# Designing a minibinder against a DUF4259 domain-containing protein from Micromonosporaceae

Target sequence: MIHDERMQRDPALVRIQEAVALWSVGQVTAAELVSLGCELLVAGFDGMNLAMLAGVHARNADEEVPDLLEAALDDVGLRHYPAGSDAGLEAALSIMASRVLAGRMSPMDLATWAHSTIGHDRLPIAERLVDLDDVYDTLEYIDMTEQDLDNEILAEARRITAIAGDSGSSTHPFPTS

Starting binder: MSERARRKIRRLLDALARSRSPEITAALIRQLIQLLEEDDAFSPEEIEEVLEEIEEILREAAR

Predicted complex (target, then binder):
Amino acid sequence: MIHDERMQRDPALVRIQEAVALWSVGQVTAAELVSLGCELLVAGFDGMNLAMLAGVHARNADEEVPDLLEAALDDVGLRHYPAGSDAGLEAALSIMASRVLAGRMSPMDLATWAHSTIGHDRLPIAERLVDLDDVYDTLEYIDMTEQDLDNEILAEARRITAIAGDSGSSTHPFPTS
Amino acid sequence: MSERARRKIRRLLDALARSRSPEITAALIRQLIQLLEEDDAFSPEEIEEVLEEIEEILREAAR
């Protein structure tokens, strides 16, 4: 109900929401979540559970954060992604695809990440991207350049981010009345 | 201390001065202490200065 547009407006909320998705797939550490919780306090957000999260010592984060995270996110109206969840994989995929499109990550790195992290037969939305990682090892045998493959991966990244945008709002135009 | 660490300390101290919540105050103090404990970041003089500033903030909040 209350989370869609506000998450995208505050940089501190955006950073921790992305970090939780990436944590759920093993790409962000629990100690990084503690640090980002503290950044929320610096930005002026409050909540007892958020404060408990932000007060965790980095050396204890792996043990303590999983038990505190959902309640801390509830304090600020953010979505929790449990470790290993399909929802977390989908969110992480959308984040990584956006990074490629912004030039912050190479197409090859995206395909390799998707293959190693998601793998075949796990997420239909990611399956083409996972397949494209296999193609990199065969470029010499198929009359295809690295640029051609990069362009196909970028097309997949655009498709994935377009789908993620659709799930956040109603996007089907109606015939006008 | 490094420029990045100095900026983080300043941001945490500013937030501490604004805090209206004992829970948030405790969390910010824990994070400040953890940052000061990092082996390579701060001289004893820098640590002393930050600790004195924390005490001053807390003293003013008690008024």

Every structure described here, and every gain, loss or lack of change in binding, was computed rather than measured.

## Round 1: Ile24→Thr

The first replacement was Ile24→Thr, in the binder's second helix, where isoleucine lay against the target's Leu41 and Asp46. It was predicted to stabilize the complex, and the variant became the reference.

Threonine kept the contact with Leu41 and formed a hydrogen bond to Asp46. The site has a hydrophobic side and a charged side, so it probably suited a residue offering both a methyl group and a hydroxyl.

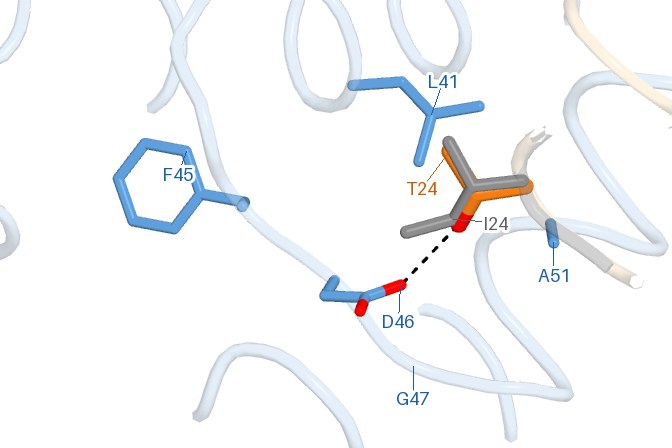
Ile24→Thr, with the old side chain in gray, the new one in orange, and target residues including Leu41 and Asp46 in blue. Each close-up shows one of several predicted models, with close polar atoms joined by dashes; the text counts only contacts that most of the models share.

## Round 2: Leu12→Phe, Arg18→Tyr, Ser21→Asn and Arg30→Asn

These replacements came together. In the binder's first helix, Leu12 grazed the target's Cys38 and Val42, and Arg18 donated a hydrogen bond to the Val42 backbone. Ser21, in the following loop, was hydrogen-bonded to the target's Asp46, while Arg30 in the second helix rested on its Gly55.

The predicted effect was strongly negative, and the set was discarded. The variant could not be placed reliably on the target. Crowding by phenylalanine or loss of the arginines' reach could have contributed, but no single replacement could be blamed.

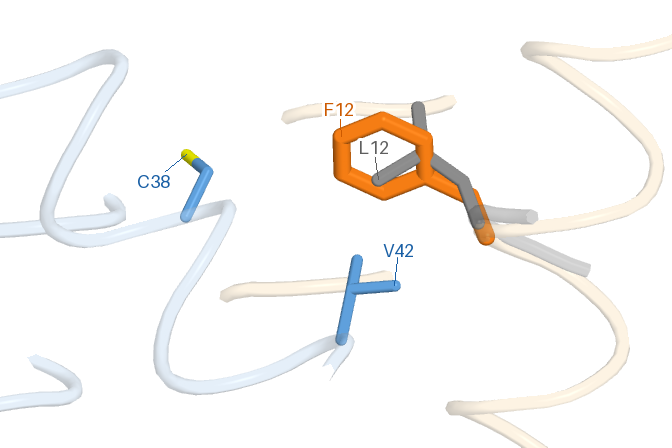
Leu12→Phe beside the target's Cys38 and Val42.

## Round 3: Glu23→Ile

The binder's Glu23, early in the second helix, leaned on the target's Met48. Replacing it with isoleucine was expected to reduce affinity, so the reference stood.

Ile23 touched the target's Ala51 as well as Met48, and the binder's Arg30 gained a hydrogen bond to the target backbone at Gly55. These additions did not explain the loss, and they showed that a design with more contacts need not fare better.

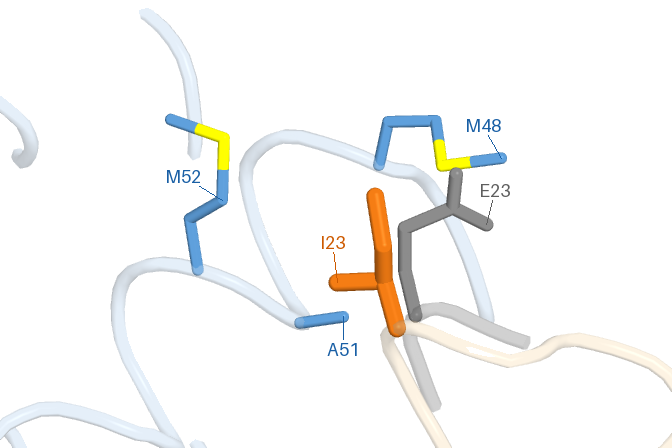
Glu23→Ile with the target's Met48, Ala51 and Met52.

## Round 4: Glu23→Leu

Leucine was tried next in place of the same glutamate, over the target's Met48. By the model, this variant was less likely to bind than the reference, and it was dropped.

Leu23 still packed against Met48, so the contacts gave no clear cause. Leucine sits more comfortably in a helix than isoleucine, yet both lost ground. Aliphatic bulk alone apparently did not make up for removing glutamate, which is often favorable near the start of a helix.

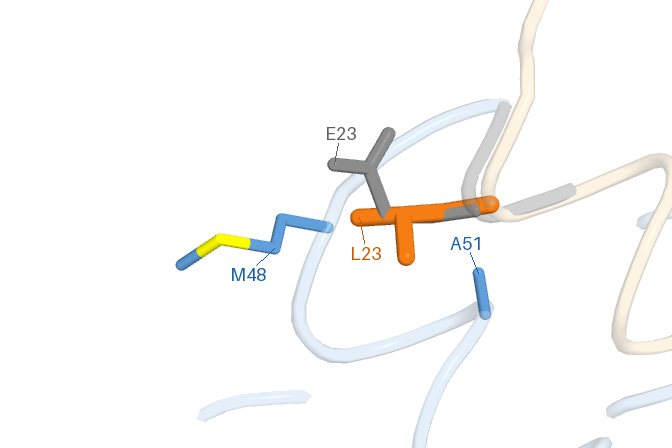
Glu23→Leu near the target's Met48 and Ala51.

## Round 5: Gln31→Tyr

Gln31, in the binder's second helix, packed against the target's Cys38 and made a hydrogen bond to its backbone at Ala54. The replacement with tyrosine was predicted to destabilize the complex severely and was not kept.

No dependable binding arrangement emerged. Glutamine is slender enough to lie along a surface while its amide reaches the main chain. A rigid ring was probably too large for this space and could not put a polar group in the same place.

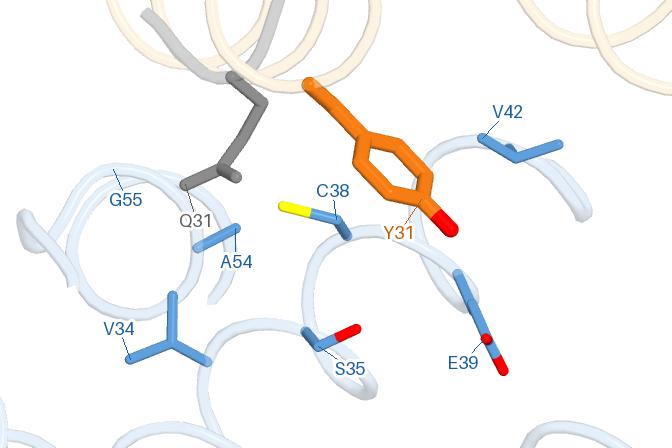
Gln31→Tyr among target residues including Cys38, Val42, Ala54 and Gly55.

## Round 6: Gln34→Leu

One helical turn further on, the binder's Gln34 lay against the target's His57, hydrogen-bonded to it, and also bonded to the backbone of Ala58. Leucine here was predicted to diminish binding sharply, leaving the reference in place.

The model no longer settled on a convincing complex. A leucine side chain cannot form hydrogen bonds, so the likely cause was the loss of those polar links.

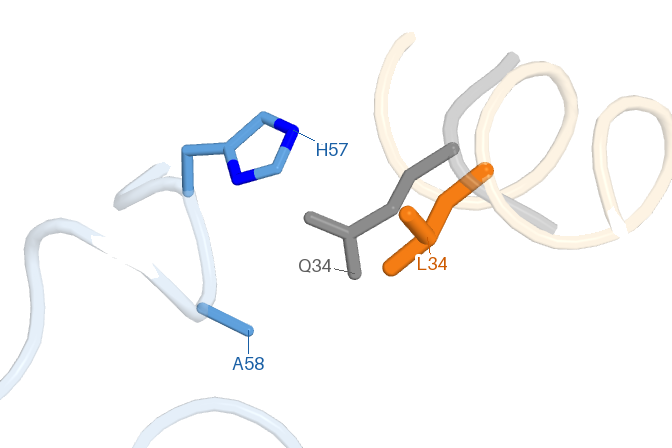
Gln34→Leu next to the target's His57 and Ala58.

## Round 7: Ala27→Gly

This replacement removed the methyl group with which Ala27, in the binder's second helix, met the target's Ala51 and Ala54. The variant was far less likely to bind, by the model, and was set aside.

Its position on the target became uncertain. Alanines facing one another let helices approach closely, and glycine may have left a gap in that fit while also loosening the binder's helix.

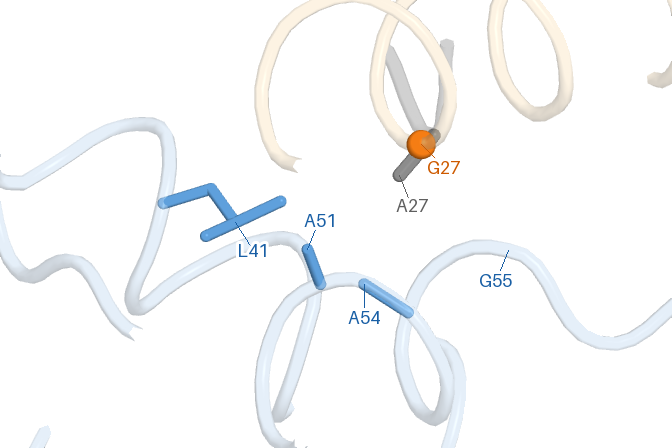
Ala27→Gly opposite the target's Leu41, Ala51, Ala54 and Gly55.

## Round 8: Ser21→Ala

Ser21 offered the target's Asp46 a hydrogen bond from the loop between the binder's helices. Changing it to alanine was predicted to leave binding about the same, and serine was retained.

Ala21 had no lasting contact with the target. The serine's bond therefore seemed dispensable, perhaps because water or the binder's Thr24 could satisfy the aspartate.

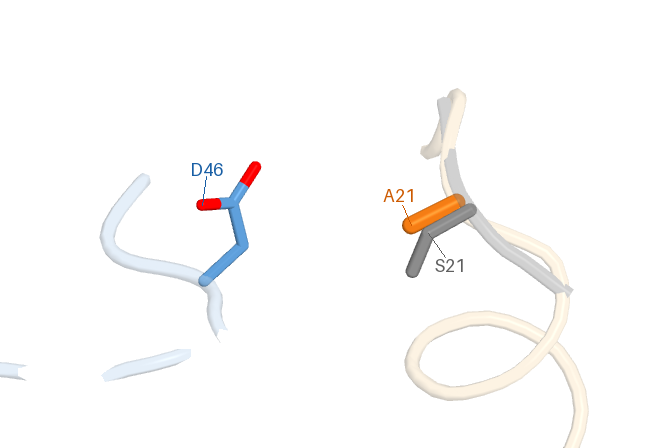
Ser21→Ala beside the target's Asp46.

## Round 9: Lys8→Asp, Arg11→Tyr, Glu23→Asp and Gln34→Arg

This set altered both binder helices. In the first, Lys8 brushed the target's Ser35 and Arg11 rested on its Val42. In the second, Glu23 touched the target's Met48, and Gln34 held its His57 and the Ala58 backbone. The combination was expected to reduce affinity greatly and was abandoned.

There was no trustworthy pose to inspect. Losing Gln34 was a plausible cause, given round 6, but so was removing positive charge near the target's Glu39, and the effects could not be separated.

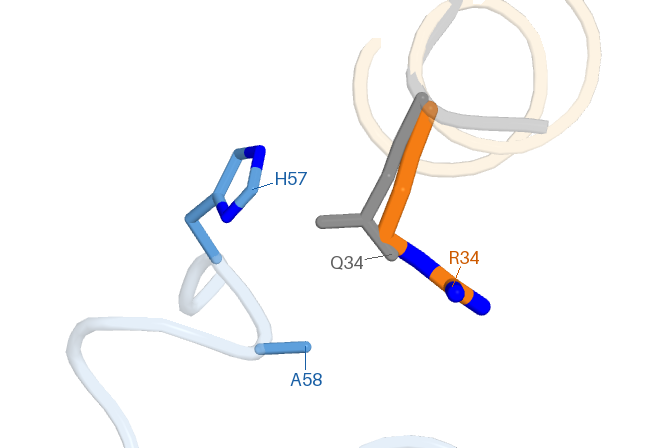
Gln34→Arg near the target's His57 and Ala58, with the variant laid onto the earlier design's pose.

## Round 10: Glu23→Tyr

The binder's Glu23, still in contact with the target's Met48, was replaced by tyrosine. This was predicted to boost binding, and the variant took over as the reference, carrying Thr24 with it.

Tyr23 packed on Met48 and found no new partner. Aromatic rings often associate favorably with methionine's sulfur and methyl group, which could explain why tyrosine helped where isoleucine and leucine had not. That remained an inference, since all of them touched Met48.

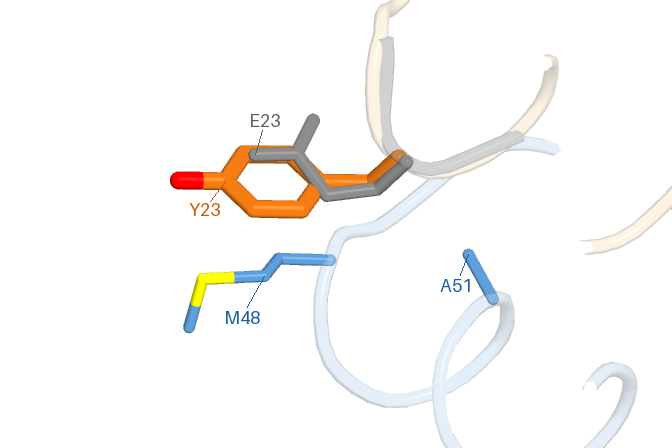
Glu23→Tyr with the target's Met48 and Ala51.

## Round 11: Gln34→His

Histidine was substituted for the binder's Gln34, which packed on the target's His57 and hydrogen-bonded to both that residue and the Ala58 backbone. The predicted effect was negative, so glutamine stayed.

His34 still lay against His57 but made neither hydrogen bond. The cost was smaller than with leucine, suggesting that a polar ring was easier to accommodate, though it apparently could not present donors and acceptors where the flexible amide did.

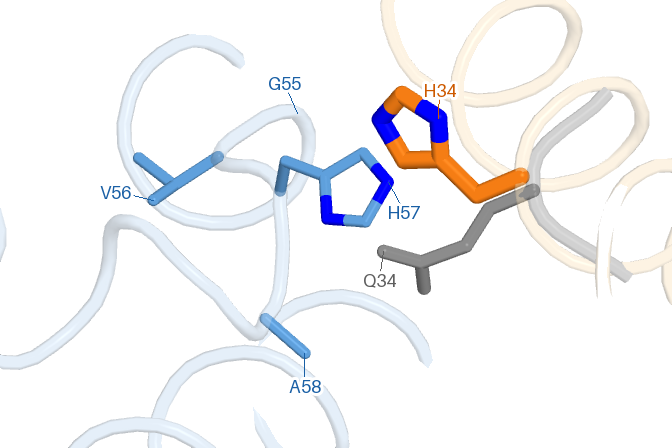
Gln34→His alongside target residues Gly55, Val56, His57 and Ala58.

## Round 12: Met1→Ser, Leu12→Ile, Arg20→Lys and Arg63→Gln

Of the binder residues changed here, only Leu12 reached the target, lightly touching Cys38 and Val42. Met1 and Arg63 at the chain ends and Arg20 in the connecting loop had no regular partners there. Together the replacements were expected to enhance affinity, and all passed into the new reference.

Ile12 packed properly against Cys38, and the binder's unchanged Lys8 gained a hydrogen bond to the target's Ser35. The other new residues stayed clear of the target. Better seating of the first helix was a reasonable explanation, but Leu12→Ile was never tested alone and could not be given the credit.

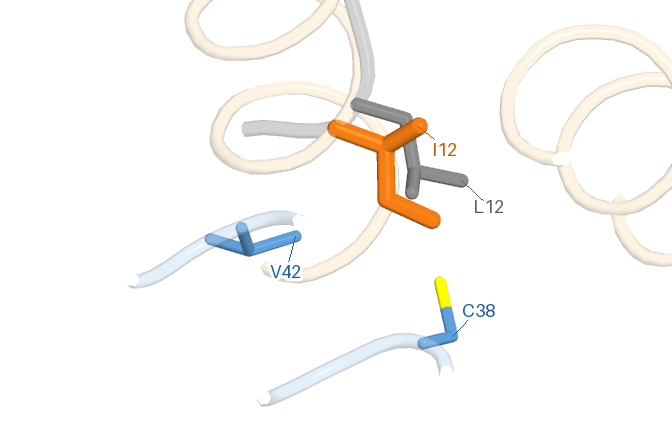
Leu12→Ile facing the target's Cys38 and Val42.

## Round 13: Lys8→Phe

The binder's Lys8, now hydrogen-bonded to the target's Ser35, was exchanged for phenylalanine. The predicted effect was essentially neutral, and the reference kept its lysine.

The ring gave up that bond and lay on the target's Cys38 and Glu39, while the binder's Arg11 picked up a contact with Val42. The added packing may have roughly offset the lost polar interaction.

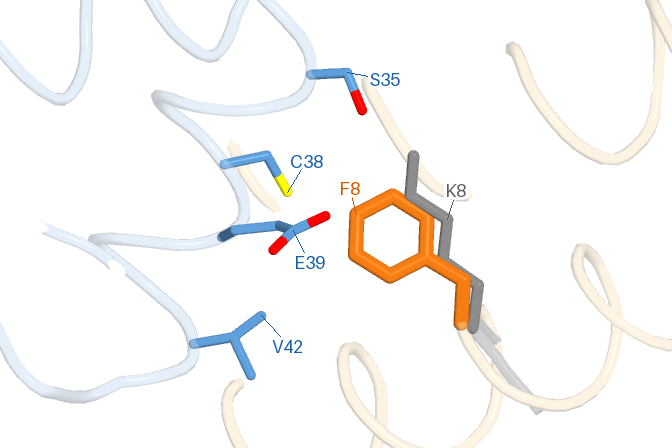
Lys8→Phe with the target's Ser35, Cys38, Glu39 and Val42.

## Round 14: Ala27→Ile

Isoleucine replaced the binder's Ala27, which sat against the target's Ala51 and Ala54. A large destabilization of the complex was predicted, and the replacement was rejected.

The model could not seat this variant with any certainty. A branched side chain probably held the helices apart. Taken with the glycine result, this suggested room for a methyl group and little more.

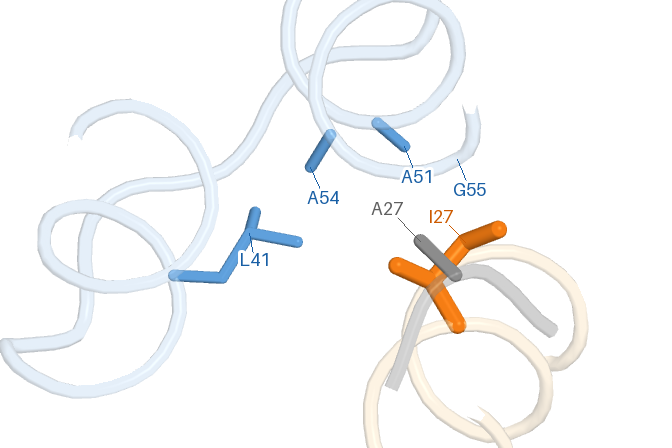
Ala27→Ile across from the target's Leu41, Ala51, Ala54 and Gly55.

## Round 15: Arg11→Met, Arg18→Tyr, Arg30→Lys and Gln34→Asn

In the reference, the binder's Arg11 formed a salt bridge with the target's Glu39, Arg18 bonded to the Val42 backbone, and Arg30 lay on Gly55. Gln34 packed on the target's His57 and Ala58, hydrogen-bonding to the former and to the backbone of the latter. Replacing them together was predicted to diminish binding substantially, so none of the changes was carried forward.

Met11 packed on Val42 but could not form the salt bridge, Tyr18 lost steady contact with the target, and Lys30 stayed on Gly55. Asn34 kept its packing and hydrogen bond with His57 but, being a methylene shorter, no longer reached Ala58. The lost polar links probably added up, although their individual shares were unknown.

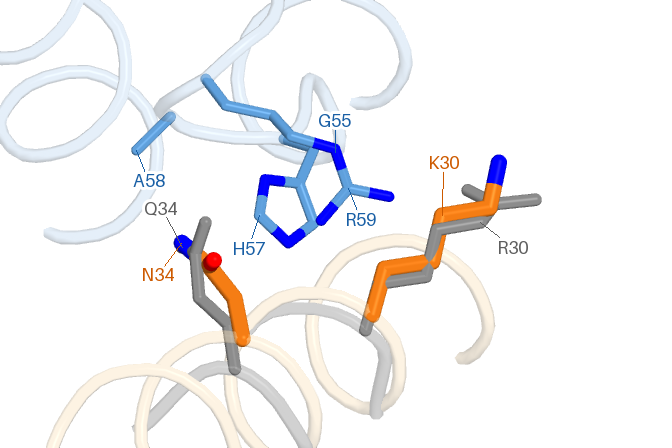
Gln34→Asn and Arg30→Lys near the target's Gly55, His57, Ala58 and Arg59.

## Round 16: Lys8→Arg

Arginine was tried in place of the binder's Lys8, the hydrogen-bond partner of the target's Ser35. By the model, the variant was about as likely to bind as the reference, and it was not adopted.

Arg8 bonded to both the side chain and backbone of Ser35 and formed a salt bridge with the target's Glu39. Such bonds may gain little when they compete with water. With phenylalanine also neutral, the position appeared tolerant.

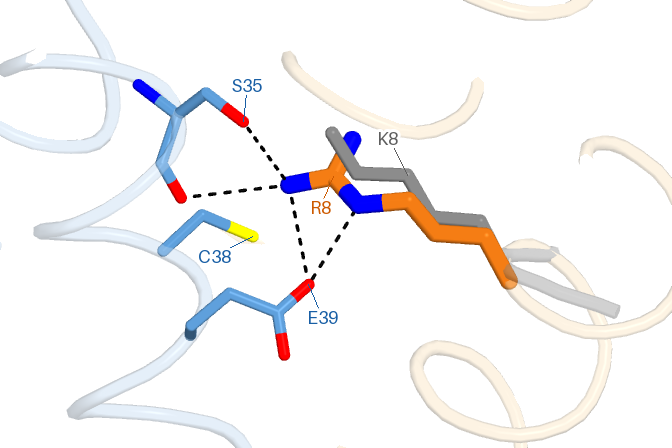
Lys8→Arg beside the target's Ser35, Cys38 and Glu39.

## Round 17: Arg4→Glu

This replacement reversed the charge of Arg4, which lay near the start of the binder's first helix with no persistent target contact. It was predicted neither to stabilize nor to destabilize the complex appreciably, and the reference was unchanged.

Glu4 also stayed away from the target, which probably explained the indifference. The binder's Arg11 gained packing on the target's Val42, to no evident benefit.

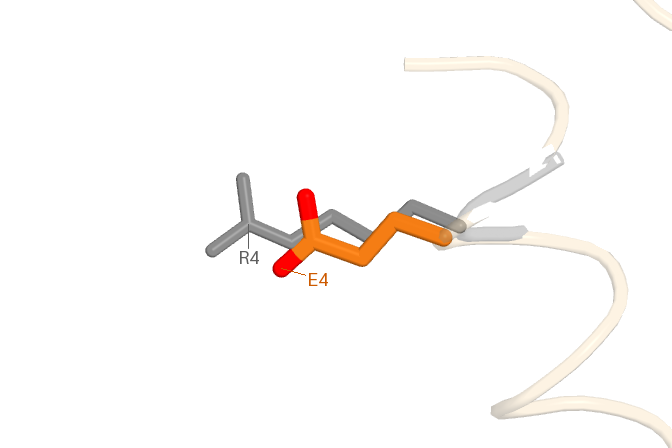
Arg4→Glu, with no target residue close enough to be drawn.

## The resulting design

The best design was the reference from round 12, combining Met1→Ser, Leu12→Ile, Arg20→Lys, Glu23→Tyr, Ile24→Thr and Arg63→Gln. It was predicted to bind far better than the starting binder, with a confidently modelled interface.

Its sequence: SSERARRKIRRILDALARSKSPYTTAALIRQLIQLLEEDDAFSPEEIEEVLEEIEEILREAAQ

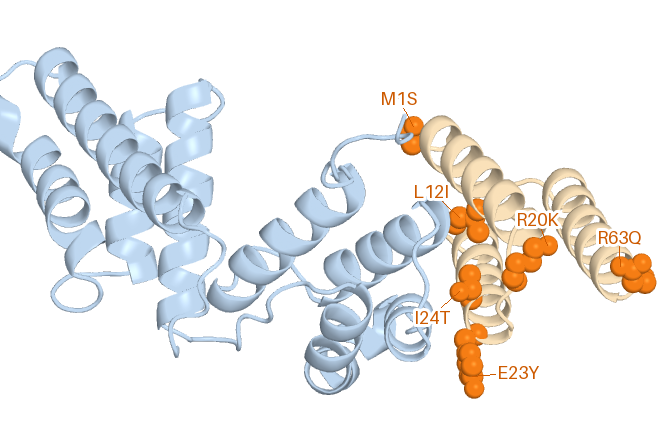
The whole final complex, with the target in pale blue, the binder in pale orange, and side chains that differ from the start as orange spheres.

## What this target wants from a binder

The predictions favored a closely fitted second helix, with alanine at binder position 27 against the target's Ala51 and Ala54. They also favored glutamine at 31, reaching the target backbone at Ala54 and Val56, and at 34, engaging its His57 and Ala58. At binder position 23, tyrosine was preferred over the target's Met48. At 24, threonine was preferred beside its Leu41, although the hydrogen bond to Asp46 was not evident in the final model.

Around this core, the binder's Ile12, Ala15 and Leu28 covered the target's Cys38, Val42 and Leu41, respectively, while Arg11, Arg18 and Arg30 met its Glu39, the Val42 backbone and Gly55. None of these positions was varied alone, so their requirements were less certain. Binder positions 4, 8 and 21 tolerated the single replacements tried.

The changes to avoid, by the model, were shrinking or enlarging Ala27, putting a bulky ring at 31, giving up glutamine's hydrogen bonds at 34, and placing leucine or isoleucine at 23.